A glutamate on a helix of the phasin protein from Acetobacteraceae lay at the centre of the site examined here, where the CDR1 and CDR2 loops of the starting nanobody both formed hydrogen bonds to it. All structures and binding outcomes described below were predicted by computer, with designs judged by a modelled interface score, and none was measured.

The target sequence was: MSRSPAADLAPLIKLLQAGVPPARAAAEFSRVLAIWTAELKDDGEQLQERLSGLAEQMTTGIEEMHEGIAEASDKGKPTLRRILATHEAVLDEVRKAQGAG

The starting nanobody was: EVQVVESGGGLVQPGGSLRLSCAASGFSPGTRPLAMAWYRQAPGNQHERVAIIFSLDITDYPDSVKGRFTISRDNAKNTGYLQMNSLKSEDTAVYYCARKERRRDSPDRKIYWGQGTQVTVSS

Predicted structure:
Amino acid sequence: MSRSPAADLAPLIKLLQAGVPPARAAAEFSRVLAIWTAELKDDGEQLQERLSGLAEQMTTGIEEMHEGIAEASDKGKPTLRRILATHEAVLDEVRKAQGAG
Amino acid sequence: EVQVVESGGGLVQPGGSLRLSCAASGFSPGTRPLAMAWYRQAPGNQHERVAIIFSLDITDYPDSVKGRFTISRDNAKNTGYLQMNSLKSEDTAVYYCARKERRRDSPDRKIYWGQGTQVTVSS
């Protein structure tokens, strides 16, 4: 294993953590997708496996953030909601990439 | 047989620091970490979540501890941490770790709680 998918995702994860505007996070996902598509051009099964893993992790994180928002103080909720919206937008793009497959 | 054990609590003066650990053992190989959180409870109060780390390592904190507390984890060691700086008397409580894990062969997720570790901030 010469390279980790986690390393490719690290910049996207930082943008998700910051709750940046959805278009900026979506652009970073597009960059990751281009890297994976080029790397795995002859292995569509592994490409789909990476996309499915990411979609599963993000779906789980969104569910956890909904629960976390319920426990957050009124002052904490807007930050979590912004982060959640950024996650939802990127997950939509991940799902589009899975379907374009 | 999964065990979750908090450690690192103790007595500290105001302004001091402590690092809590949440060690987990007994997981099957390939179990993946999900969300982990630290809660605290002082006598007569409800539980308060003071830190959470979600899947993909997104973190969040309530205003009462933001900037002073930092949650982290080392998945290779199955250990989570809470770094607590600039401690105040209001931070006195029993601190609990809650760990959510996903088993390799199941979408089921379980939440595991430790027994708690006492933190006392006092002159």

Residues were numbered sequentially along each chain, without an antibody numbering scheme. The central glutamate, Glu64, shared an acidic surface of the target with Glu56, Glu63, Glu67 and Glu71, beside the nonpolar Ile13, Met65, Leu80 and Ile83. Each candidate was made from, and compared with, the best design so far, termed the parent.

The first candidate carried p.Ser55Asp in CDR2, where the serine had hydrogen bonded to target Glu64 through both backbone and side chain. It was a poorer predicted binder and could not be placed reliably on the target. A carboxylate in place of the hydroxyl probably repelled the glutamate.

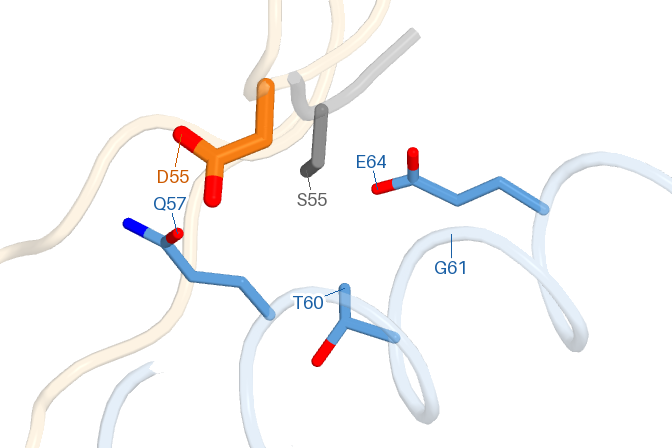
The p.Ser55Asp variant is laid onto the parent's pose near target Gln57, Thr60, Gly61 and Glu64, with the old side chain gray, the new one orange and target residues blue. These views use one predicted model apiece and draw its polar contacts as dashes; the text counts only contacts that most of the models share.

In CDR1, p.Ala35Arg replaced an alanine that rested against target Glu64 and bonded to it through the backbone. This candidate was inferior by the score, with no dependable pose. Although arginine complemented the local charge, it may have been too large for so close an approach.

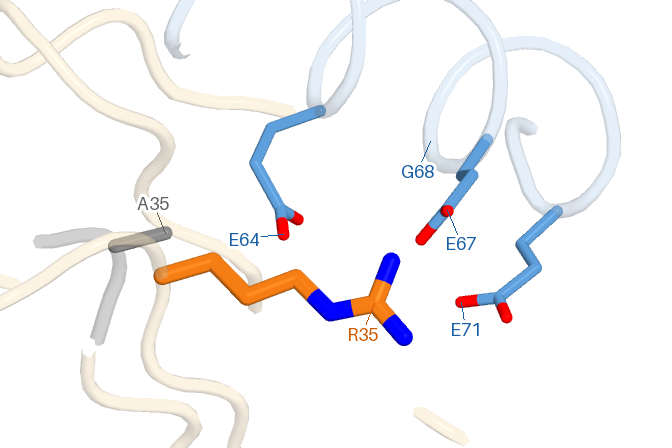
The p.Ala35Arg substitution is shown with target Glu64, Glu67, Gly68 and Glu71.

The substitution p.Asp57Trp altered a CDR2 aspartate that only grazed target Gln17. The result was a poorer predicted binder whose position remained uncertain. The bulky indole may have fitted badly in the loop, but no contacts were available to confirm this.

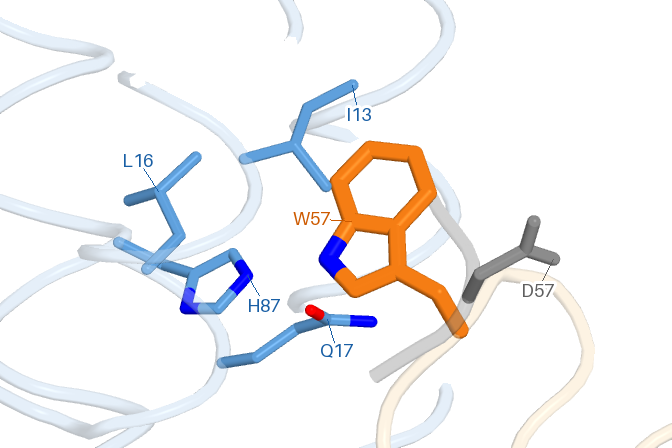
Target Ile13, Leu16, Gln17 and His87 are drawn around p.Asp57Trp.

Binder Leu56, which lay against target Ile13 and Gln57, was changed by p.Leu56Gln. The candidate was about level with the parent by the score and was not retained. Gln56 hydrogen bonded to target His87 and, through a backbone contact, to Gln17. Other hydrogen bonds shifted: binder Arg102 gained one to target Thr60, for example, while binder Tyr39 lost its bond to Glu71. The gains and losses apparently cancelled.

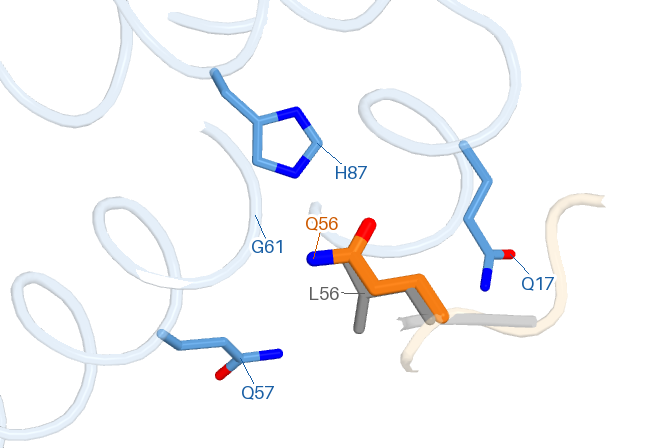
For p.Leu56Gln, the parent is laid onto the new pose beside target Gln17, Gln57, Gly61 and His87.

With p.Phe54Leu, an aliphatic side chain replaced the CDR2 ring that sat on target Glu64 and Met65. This proved inferior by the score, and no convincing complex emerged. Since leucine is also nonpolar, the size or flat shape of the ring probably mattered.

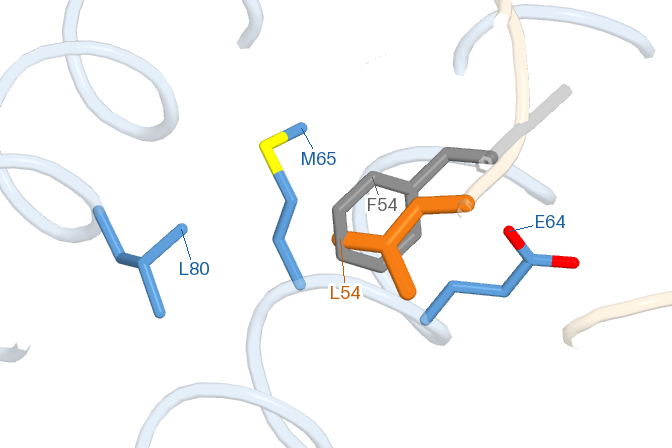
The p.Phe54Leu substitution appears with target Glu64, Met65 and Leu80.

The next candidate combined p.Phe54Glu with p.Asp57Asn, changing both that ring and the aspartate at the margin of target Gln17. It was a poorer predicted binder and lacked a trustworthy pose. Exchanging the ring for an acid beside target Glu64 was a plausible cause, although the substitutions were not tested separately.

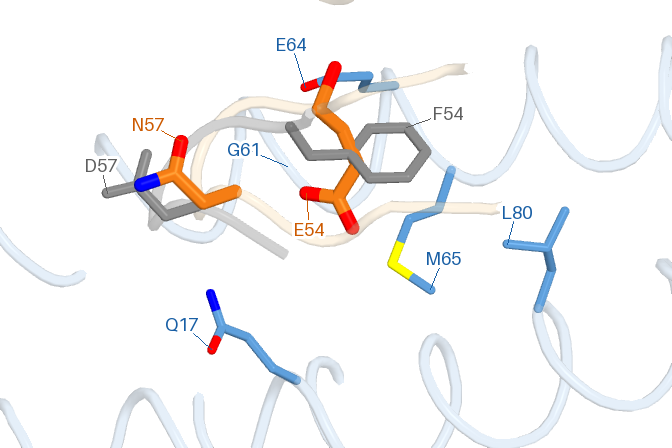
The p.Phe54Glu and p.Asp57Asn substitutions are shown with target Gln17, Gly61, Glu64, Met65 and Leu80.

Another pairing, p.Leu34Phe with p.Phe54Val, enlarged the CDR1 residue touching target Thr60 and shrank the one covering Glu64 and Met65. By the score it was inferior, and its placement was unresolved. Valine probably could not cover the same surface as the ring, though crowding at binder position 34 may also have contributed.

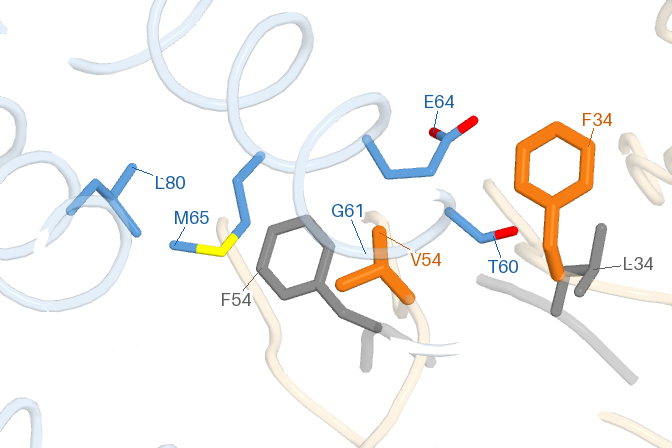
Target Thr60, Gly61, Glu64, Met65 and Leu80 accompany p.Leu34Phe and p.Phe54Val.

The substitution p.Asp60Gly removed a CDR2 side chain that leaned on target Leu80. A poorer predicted binder resulted, so the starting design remained the parent. No reliable pose was obtained; glycine presumably gave up the packing and may have loosened the backbone.

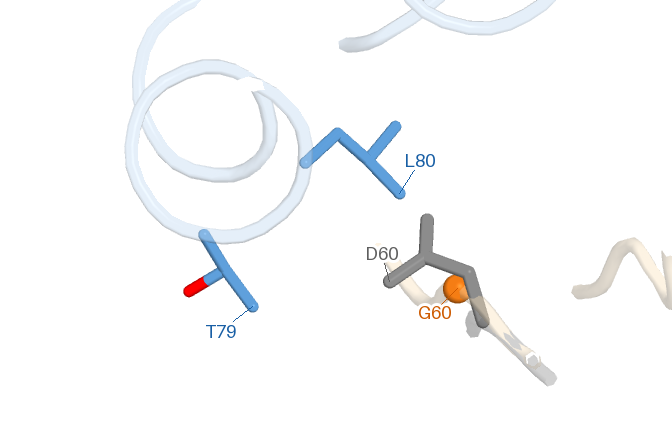
The p.Asp60Gly substitution is drawn beside target Thr79 and Leu80.

In the following candidate, p.Asp57Asn was paired with p.Arg109Lys. The aspartate had skimmed target Gln17, and the CDR3 arginine had formed a salt bridge with target Glu63. This was a far better predicted binder and became the parent. Asn57 still made only marginal contact, whereas Lys109 packed against Glu63 and bridged to both Glu63 and Glu67. Binder Ser55 traded its side-chain hydrogen bond to target Glu64 for one to the Gln57 backbone, and binder Ile58 gained contact with target Leu16 and Met65. Wider charge pairing and the removal of a negative charge facing an acidic target could both have helped, but neither substitution could be credited alone.

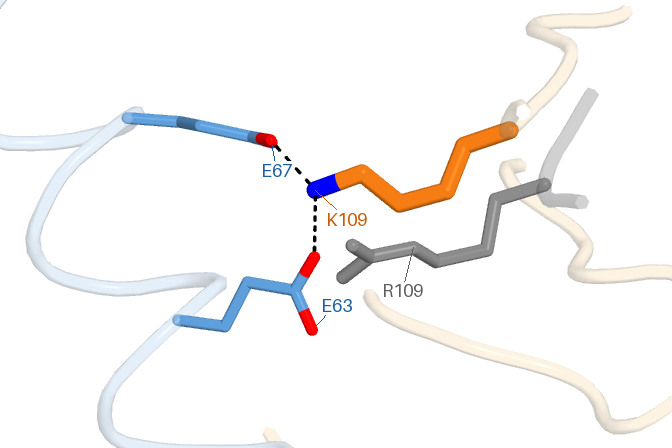
For p.Arg109Lys, the parent is laid onto the new pose beside target Glu63 and Glu67.

On this background, p.Asp60Phe replaced the aspartate adjoining target Leu80. The candidate was superior by the score and was carried forward. The ring spread across target Gly76, Thr79 and Leu80, although binder Lys109 lost its salt bridge to Glu63. This largely nonpolar patch seemed to reward a broad hydrophobic side chain, consistent with the earlier glycine result.

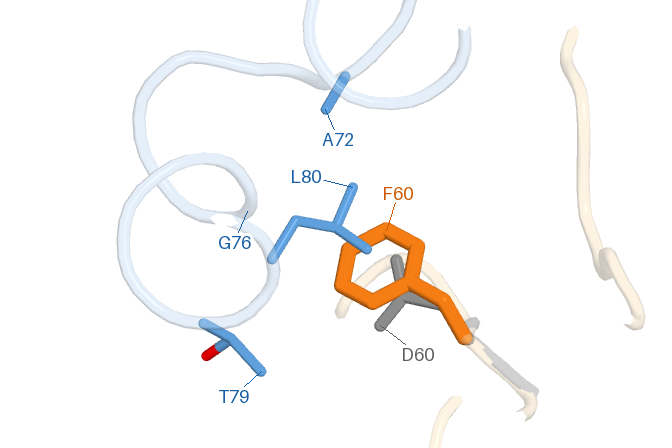
The p.Asp60Phe substitution is shown with target Ala72, Gly76, Thr79 and Leu80.

The substitution p.Leu56Trp enlarged the leucine lying against target Ile13 and Gln57. It produced a far poorer predicted binder. The tryptophan reached target Ile13, Leu16, Leu54, Gln57 and Met58, with a backbone hydrogen bond to Gln17, and binder Lys109 regained its bridge to Glu63. However, binder Ile58 lost its packing with target Leu16 and Met65, as did binder Arg49 with Gly68. The indole may therefore have won its contacts by displacing better-fitting residues.

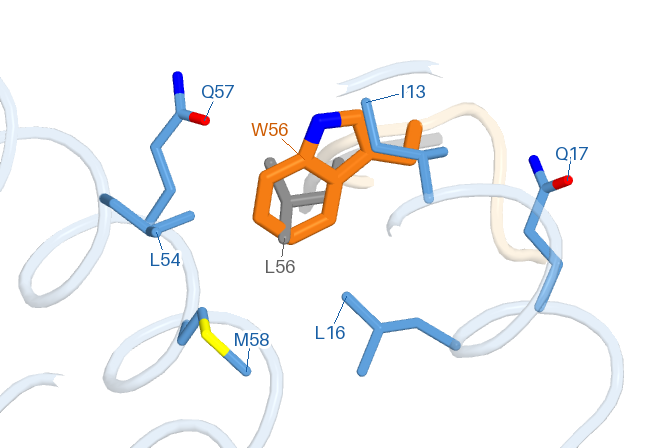
Target Ile13, Leu16, Gln17, Leu54, Gln57 and Met58 are drawn around p.Leu56Trp.

Next, p.Phe54Asn put a small amide in place of the ring, which in this parent contacted target Glu64, Met65 and Leu80. The candidate was far inferior by the score and had no well-defined pose. As with leucine, glutamate and valine, lost aromatic packing was the likely explanation.

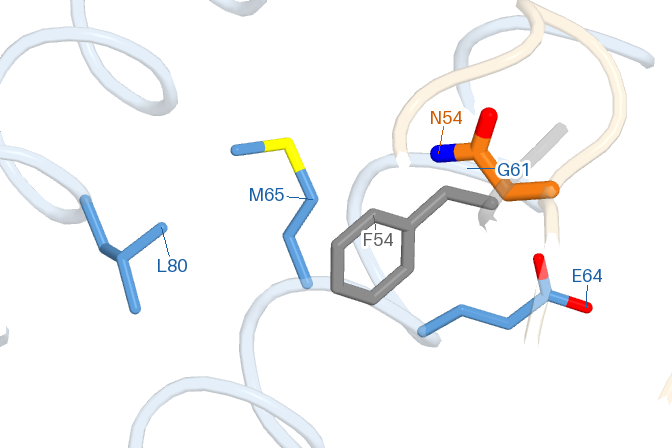
The p.Phe54Asn substitution appears with target Gly61, Glu64, Met65 and Leu80.

In CDR1, p.Pro33Tyr changed a proline that made no consistent contact with the target. The candidate was a better predicted binder and became the parent. Tyr33 only brushed target Thr60, so its own contacts did not explain the gain. Elsewhere, binder Leu34 and Lys100 settled against target Glu64 and binder Ser55 against Gln57, while binder Ala35 lost its backbone bond to Glu64. Releasing the proline's constraint may have let the loop reseat.

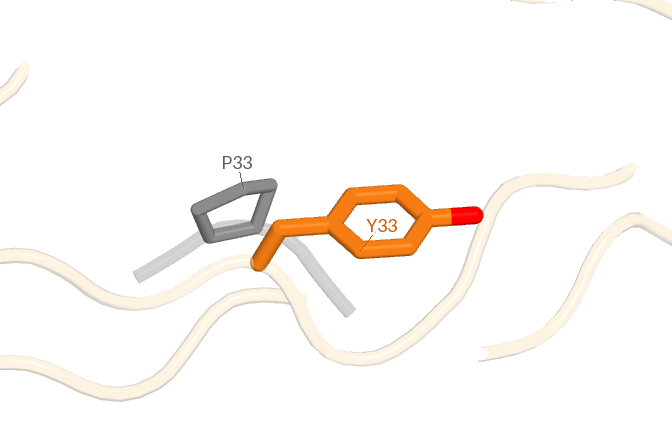
The p.Pro33Tyr substitution is shown with no target residue near enough to be drawn.

The CDR3 substitutions p.Lys100His and p.Lys109Asn were then made together. Both lysines had formed salt bridges with target Glu64 and Glu67, and Lys100 also lay against Glu64. The outcome was a far poorer predicted binder, for which no credible complex was found. Loss of positive charge opposite the acidic helix was the probable cause, though the share of each lysine was unknown.

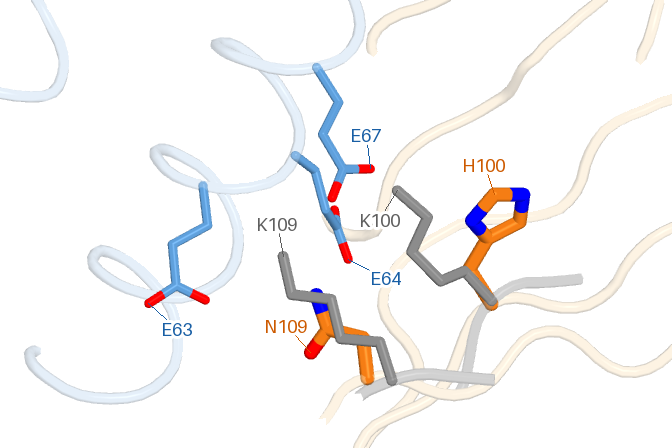
Target Glu63, Glu64 and Glu67 accompany p.Lys100His and p.Lys109Asn.

Another candidate joined p.Arg32His to p.Phe60Val. The CDR1 arginine had packed and formed a salt bridge with target Glu56 and hydrogen bonded to Thr60, while the phenylalanine covered target Ala72, Gly76, Thr79 and Leu80. The pair was inferior by the score. His32 made no lasting contact, and Val60 kept only Leu80; binder Tyr33 reached target Gln57, but binder Leu34 and Ser55 each lost some packing. Either the broken charge pair or the reduced nonpolar coverage could have been responsible.

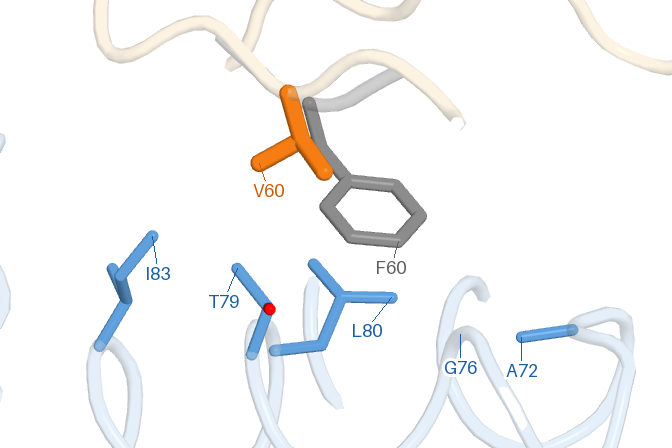
The p.Phe60Val substitution is drawn with target Ala72, Gly76, Thr79, Leu80 and Ile83.

The substitution p.Leu56Ala shortened a leucine that now rested on target Gln57. It gave a far poorer predicted binder with no settled pose, a larger effect than that modest contact explained. Since glutamine had been tolerated and tryptophan had not, albeit in earlier parents, the position appeared to need a side chain of intermediate size.

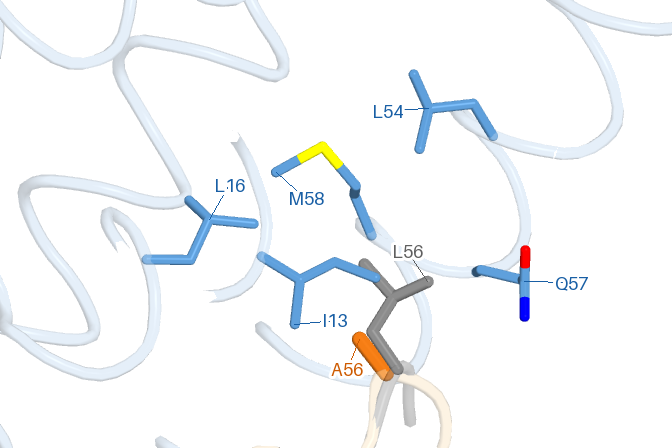
The p.Leu56Ala variant is laid onto the parent's pose near target Ile13, Leu16, Leu54, Gln57 and Met58.

The best design overall carried p.Pro33Tyr, p.Asp57Asn, p.Asp60Phe and p.Arg109Lys. It was a far better predicted binder than the starting nanobody, and its interface was modelled with confidence.

Its sequence was: EVQVVESGGGLVQPGGSLRLSCAASGFSPGTRYLAMAWYRQAPGNQHERVAIIFSLNITFYPDSVKGRFTISRDNAKNTGYLQMNSLKSEDTAVYYCARKERRRDSPDKKIYWGQGTQVTVSS

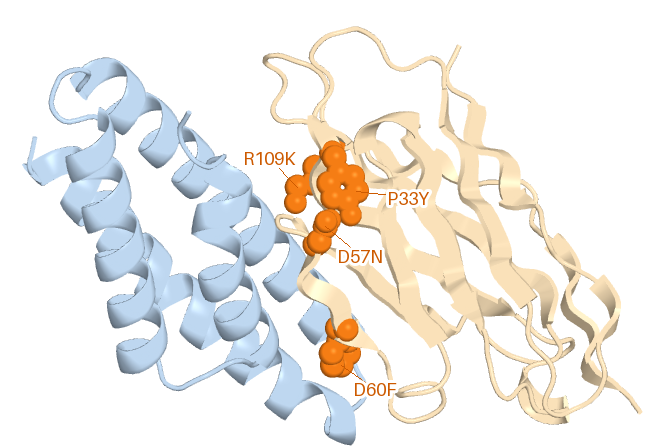
The whole final complex is shown with the target pale blue, the binder pale orange and the side chains that differ from the start as orange spheres.

Taken together, the predictions favored a binder that met the target's acidic helix with positive charge: Lys100 and Lys109 opposite Glu64 and Glu67, Arg32 opposite Glu56, Arg102 opposite Glu63, and framework Arg49, supported by a Tyr39 hydrogen bond, opposite Glu71. Over the adjoining nonpolar surface they favored phenylalanine at binder positions 54 and 60, alongside Ile58 and a medium-sized residue at 56. Tyrosine was preferred to proline at 33, and asparagine at 57 was favored in company with Lys109. The predictions argued against an acid at binder position 55, bulky residues at 35, 56 or 57, small replacements at 54, 56 or 60, and removal of the CDR3 lysines together.